# Mutating a minibinder against a bacterial HIT domain-containing protein

Our target is a bacterial HIT domain-containing protein: MSEDCLFCKFIVRDIEPDVVAESELALAFRDINPQAPTHVLVIPKKHVATAAELGEHPGDLAAVVALAAQVAQDEGLGAGYRLVTNTGADAGQSVFHCHFHLLGGRTMAWPPG

We start from this minibinder: SLDVSEAEVERLFQRMARARDAYRAAAELGLPIPESDGGAEAEKIIKMSDDDLRRYVRARLRRWRAQ

Backbone model:
Amino acid sequence: MSEDCLFCKFIVRDIEPDVVAESELALAFRDINPQAPTHVLVIPKKHVATAAELGEHPGDLAAVVALAAQVAQDEGLGAGYRLVTNTGADAGQSVFHCHFHLLGGRTMAWPPG
Amino acid sequence: SLDVSEAEVERLFQRMARARDAYRAAAELGLPIPESDGGAEAEKIIKMSDDDLRRYVRARLRRWRAQ
């Protein structure tokens, strides 16, 4: 558990985020600056920096994706949604606790960036 | 595009204000402010008054309706 990681503090509720859903291995909470009508961050409770590192823990990765899918269903995103995870500075990663952006509730543009 | 209702504005404002409050608590503890993308926007949002945040929300909802 990283002492300087805000997402770790969200997980243990030292600071209370706007929680949408939680499972044994994952937490979902709303982004502070939503880019779509639904913009939820889904994170593993395990502190790893990137999706590549999370992939070395298949159960944790599956739990994150499953919780994201559950939230998408609960938020009424049957028409579609986008899952994004950013790795490294060129992708815009600024928090080094792996997180997936769940984006939906509007038409999503292409290209992605 | 259609105008955004004030009920919609208030609903999104309340969601963002709750998130803003959590991030303000983090800033008060000296923690780095996490940013899902574009870190400068989170720092701007935590400094916004309620009135500024409602204005920000209204502009955001109008942009989404235009798409």
């Amino acid at each position: 558990m990283s002492e300087d990681c805000l997402f770790c503090k969200f997980i243990v509720r030292d600071i209370e985020p706007d929680v949408v859903a939680e499972s044994e291995l994952a937490l979902a909470f709303r982004d502070i600056n939503p880019q779509a009508p639904t913009h939820v961050l889904v994170i593993p409770k395990k502190h790893v920096a990137t999706a590549a590192e999370l992939g070395e823990h298949p159960g944790d990765l599956a739990a994150v994706v499953a919780l994201a899918a559950q939230v998408a269903q609960d938020e009424g995103l049957g028409a579609g949604y986008r899952l994004v995870t950013n790795t490294g500075a060129d992708a815009g990663q600024s928090v080094f606790h792996c997180h997936f952006h769940l984006l939906g509730g509007r038409t999503m543009a292409w290209p992605p960036g | 595009s259609l105008d955004v209702s004030e009920a919609e504005v208030e609903r999104l404002f309340q969601r963002m204000a709750r998130a803003r409050d959590a991030y303000r608590a983090a800033a008060e503890l000296g923690l780095p402010i996490p940013e899902s993308d574009g870190g400068a926007e989170a720092e701007k949002i935590i400094k916004m008054s309620d009135d500024d945040l409602r204005r920000y929300v209204r502009a955001r909802l109008r942009r989404w309706r235009a798409q």

Every structure and binding change here is a computed prediction rather than a measurement.

## S36->G/D37->N/W64->F

We begin with binder S36, which hydrogen-bonds to target D31; D37, which contacts target N86 and H101; and W64, which lies against target P34 through P37 and R106. Consider S36->G/D37->N/W64->F, which is predicted to worsen binding. The old side-chain hydrogen bonds disappear and the smaller ring covers less target, though we cannot separate these effects. The starting design remains our reference, the best so far.

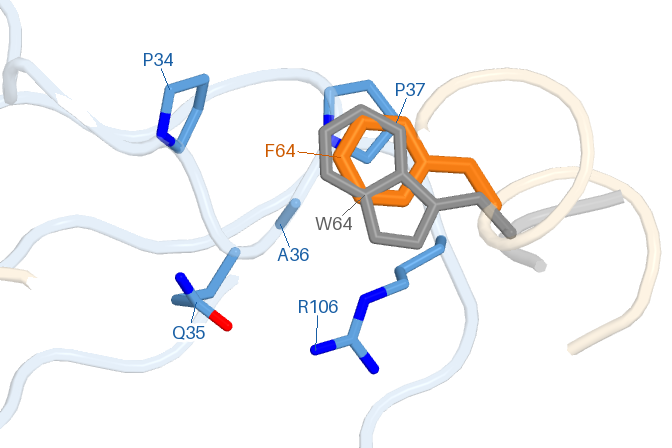
W64->F beside target P34 through P37 and R106, with the old side chain gray, the new one orange and target residues blue. The close-ups each come from a single predicted structure, whose polar contacts are dashed; the text counts only contacts that most of the models share.

## R20->Y

Binder R20, in the first helix, only grazes target I32. With R20->Y, predicted affinity falls below the reference. Tyrosine packs against I32, but binder I45 loses its own contact there, so the ring may simply displace a useful neighbor.

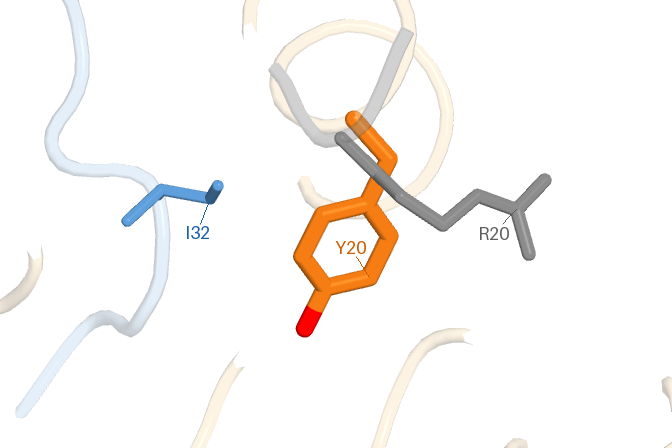
R20->Y beside target I32.

## R15->K

Binder R15 rests against target R30, despite their like charges. Introduced here, R15->K is predicted to be neutral. Lysine adds a salt bridge to target E75 and a hydrogen bond to the P37 backbone, but binder Y56 and W64 lose hydrogen bonds, perhaps offsetting the gain. We keep arginine.

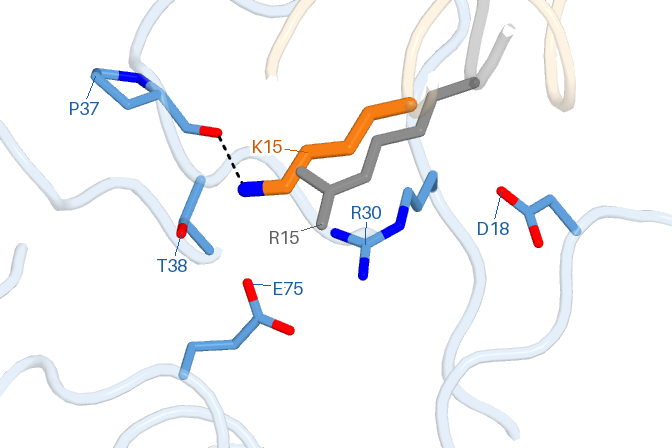
R15->K among target D18, R30, P37, T38 and E75.

## Y23->F

Binder Y23 sits on a hydrophobic patch formed by target L6, F10 and I32. Removing its hydroxyl with Y23->F is expected to weaken binding. Phenylalanine touches the same residues, so the contacts don't explain the loss.

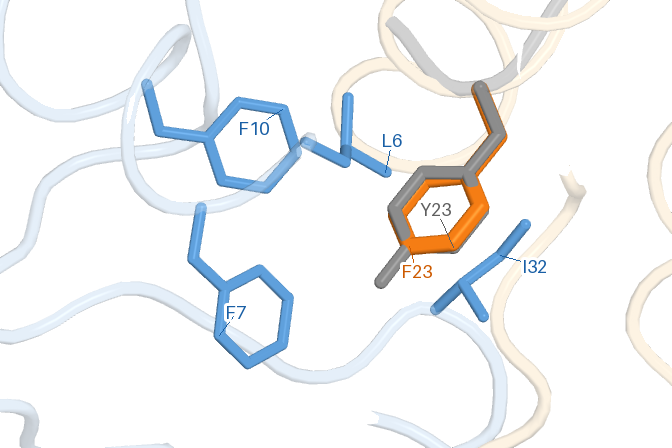
Y23->F against target L6, F7, F10 and I32.

## R20->Q/A25->F/R60->K

Binder R20 and A25 skim target I32 and I15, while R60, in the third helix, hydrogen-bonds to target N33 and the P34 backbone. With R20->Q/A25->F/R60->K, computed affinity drops sharply. No reliable binding pose emerges. Shorter lysine may miss arginine's partners, or phenylalanine may crowd the interface.

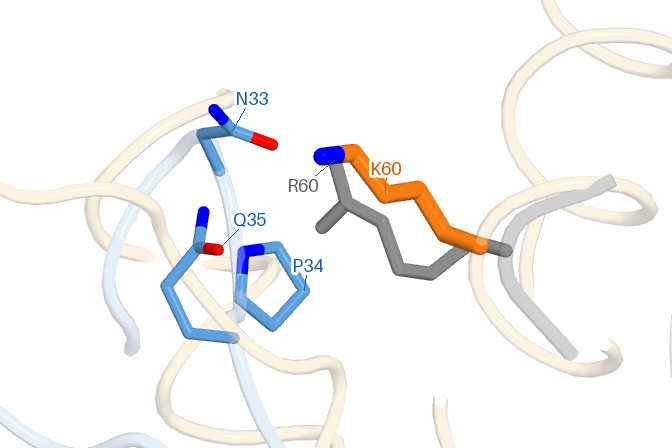
R60->K near target N33, P34 and Q35, with the variant overlaid on the earlier pose.

## W64->F

Now we isolate binder W64, which covers the target loop from P34 to P37 and hydrogen-bonds to the Q35 backbone. Alone, W64->F is a neutral change for predicted binding, and we keep tryptophan. Phenylalanine gives up the hydrogen bond but retains most of the packing. That points to the loop mutations, S36->G/D37->N, as the likelier cause of our first design's loss.

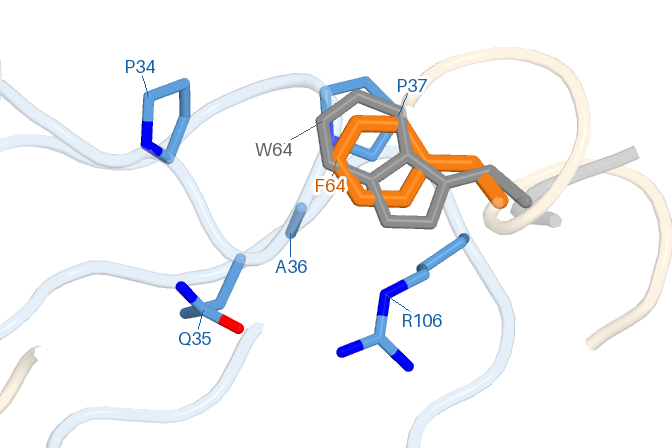
W64->F against target P34 through P37 and R106.

## R18->H/R20->E

Binder R18 forms a salt bridge with target D18, and R20 lies at the edge of target I32. Consider R18->H/R20->E, which is predicted to worsen binding greatly. The pose becomes uncertain. Replacing both positive charges near an acidic stretch of target is a plausible cause, though neither mutation is tested alone.

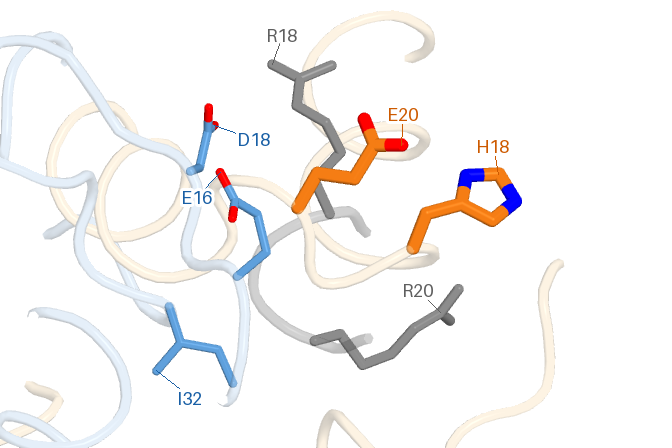
R18->H/R20->E near target E16, D18 and I32, with the variant overlaid on the earlier pose.

## W64->Y

Back to binder W64, on the target loop around Q35. With W64->Y, modelled affinity falls far below the reference. There is no dependable pose to inspect. Since phenylalanine is tolerated, the added hydroxyl may be poorly accommodated, but that is a guess.

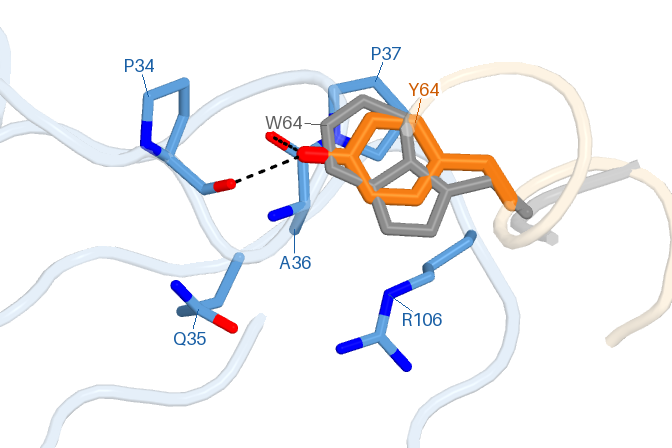
W64->Y beside target P34 through P37 and R106.

## M16->L

Binder M16, in the first helix, packs against target P34. Introducing M16->L is a setback for predicted binding. Leucine keeps that contact and adds target I32, so the contacts offer no clear reason. Perhaps flexible methionine fits better than a branched side chain.

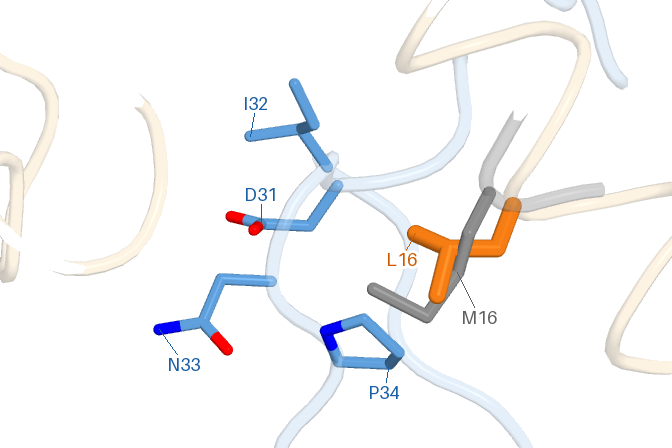
M16->L beside target D31 through P34.

## S36->D/Y56->F

Binder S36, in the loop, hydrogen-bonds to target D31, and Y56, in the third helix, to target N33. Together, S36->D/Y56->F is predicted to improve binding, and becomes our reference.

Aspartate hydrogen-bonds to target N86, H99, H101 and the S94 backbone, while binder D37 releases N86. F56 cannot hold N33, but binder E41 takes over. A carboxylate suits this cluster of hydrogen-bond donors and probably drives the gain, although the mutations arrive together.

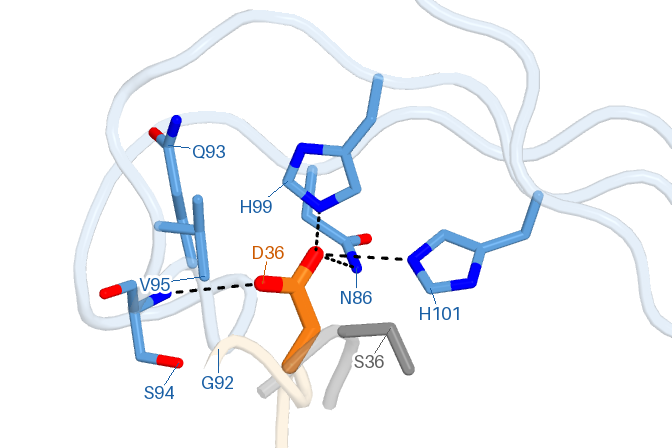
S36->D among target N86, G92 through V95, H99 and H101.

## I46->A

Binder I46, in the second helix, has only a glancing contact with target I32. With I46->A, predicted affinity decreases steeply. Alanine has the same marginal contact, so the explanation may lie within the binder, where isoleucine could brace the helices.

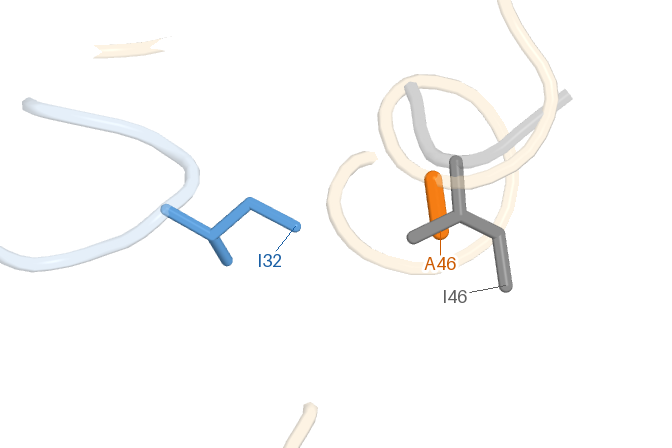
I46->A near target I32.

## L29->E/R60->H/W64->R

Binder L29 touches target I15, R60 hydrogen-bonds to target N33 and P34, and W64 covers the adjoining loop. Introduced together, L29->E/R60->H/W64->R is a major setback for predicted binding. No convincing pose remains. Charges replace hydrophobic side chains and histidine lacks arginine's reach; any of these could matter.

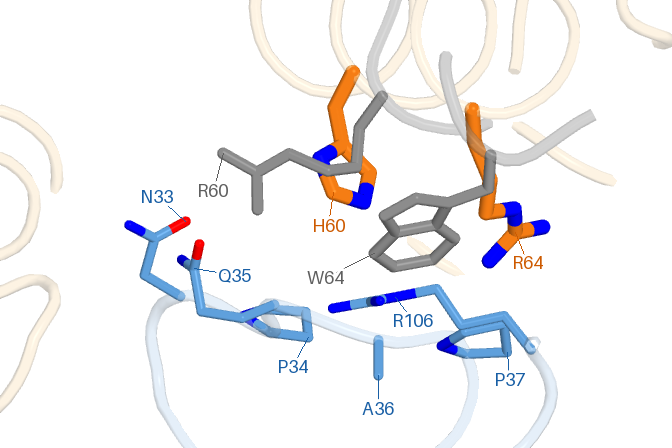
W64->R/R60->H beside target N33 through P37 and R106.

## Y23->E

We return to binder Y23, on target L6, F10 and I32. Consider Y23->E, which is expected to weaken binding severely. Glutamate keeps only I32, probably because a smaller, charged side chain covers this oily patch poorly.

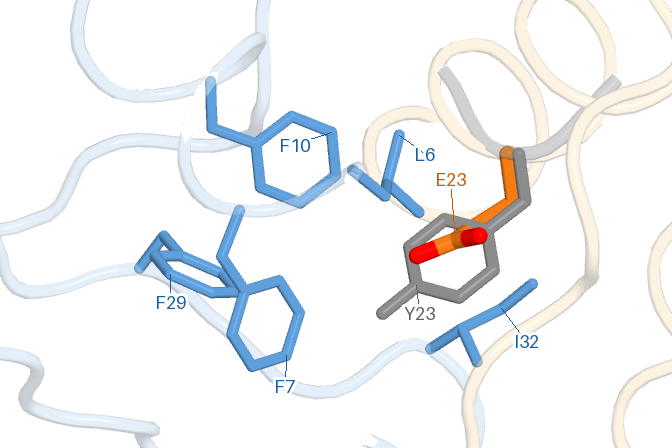
Y23->E among target L6, F7, F10, F29 and I32.

## P34->Y

In the reference, binder P34 packs against target L6, F7 and V95. With P34->Y, computed affinity rises, and we carry it forward. Tyrosine trades those contacts for target S94, and binder A26 leaves target L6. The contacts don't account for the gain; freeing the loop from proline's constraint might.

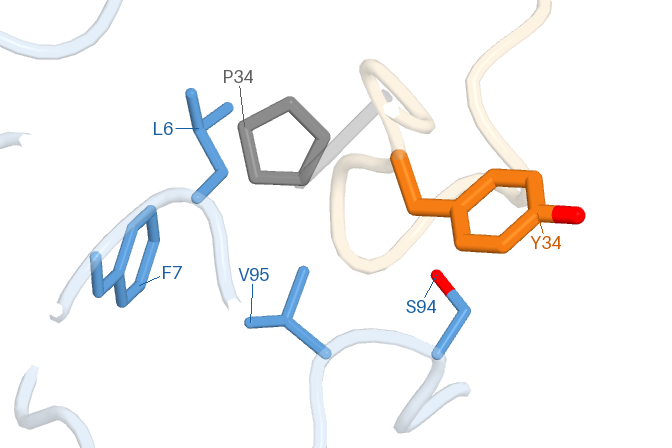
P34->Y near target L6, F7, S94 and V95.

## Y34->P/A40->G

Binder Y34 now rests on target S94, while A40, in the second helix, has no lasting target contact. Introducing Y34->P/A40->G sets predicted binding back, so tyrosine stays. Proline regains target L6 and V95. The loss could reflect undoing the previous gain, glycine loosening the helix, or both.

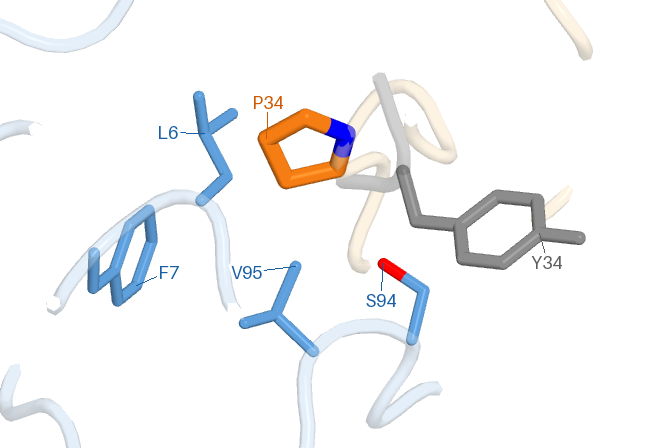
Y34->P near target L6, F7, S94 and V95.

## A22->E/W64->R

Binder A22 brushes target I15, E16 and P17, and W64 lies on the target's Q35 loop. The pair A22->E/W64->R is predicted to worsen binding substantially. The pose is unresolved. Glutamate might repel target E16, and arginine might repel target R106.

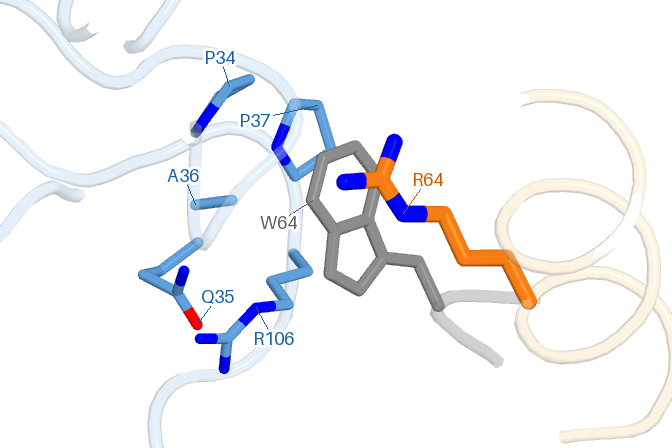
W64->R beside target P34 through P37 and R106.

## Q14->E/D21->P/Y34->P

Binder Q14 and D21, in the first helix, make no persistent target contact, and Y34 touches target S94. With Q14->E/D21->P/Y34->P, predicted affinity exceeds the reference, and we keep all three.

P34 now packs against target F7, L41 and V95. Binder L12, R20 and A22 gain packing on target P34, I32 and F10, respectively. The loop also shifts: binder E35 replaces D36 at target N86, H99 and H101. Since E14 and P21 stay clear of the target, they may act by reshaping the helix, though we cannot credit either alone.

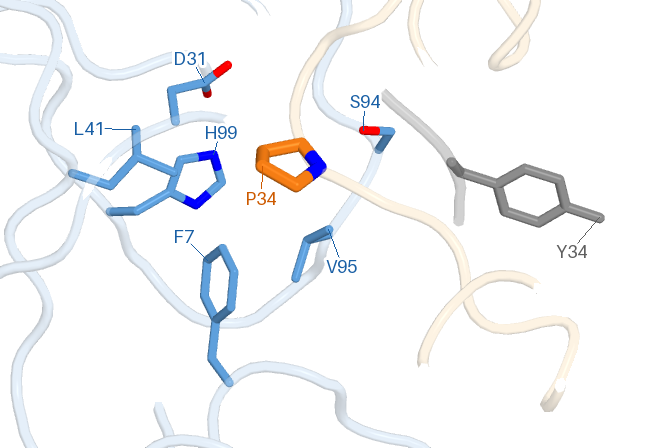
Y34->P among target F7, D31, L41, S94, V95 and H99, with the old binder overlaid on the new pose.

## The resulting design

That design is our overall best, carrying Q14->E/D21->P/S36->D/Y56->F, with a confidently modelled interface and far better predicted binding than the start.

Its sequence is: SLDVSEAEVERLFERMARARPAYRAAAELGLPIPEDDGGAEAEKIIKMSDDDLRRFVRARLRRWRAQ

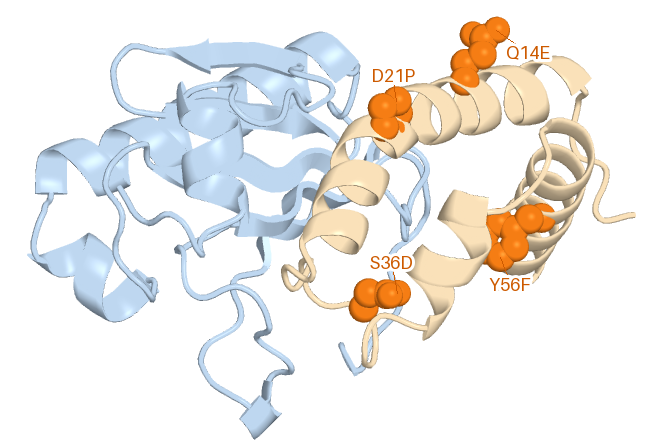
The final complex, with the target pale blue, the binder pale orange and side chains that differ from the start as orange spheres.

## What this target wants

The predictions favor a carboxylate from the binder loop at target N86, H99 and H101, supplied by D36 and later E35. They favor tyrosine at binder 23 over target F10 and I32, methionine at 16 against target P34, and tryptophan or phenylalanine at 64. Binder 34 can be tyrosine or proline, depending on its surroundings.

The best models also keep binder R18 paired with target D18 and R60 bonded to target N33 and P34, though neither arginine is tested alone.

The predictions argue against glutamate or phenylalanine at binder 23, tyrosine at 20 or 64, leucine at 16, and shrinking I46 to alanine. Arginine at 64 is suspect too, but appears only alongside other mutations.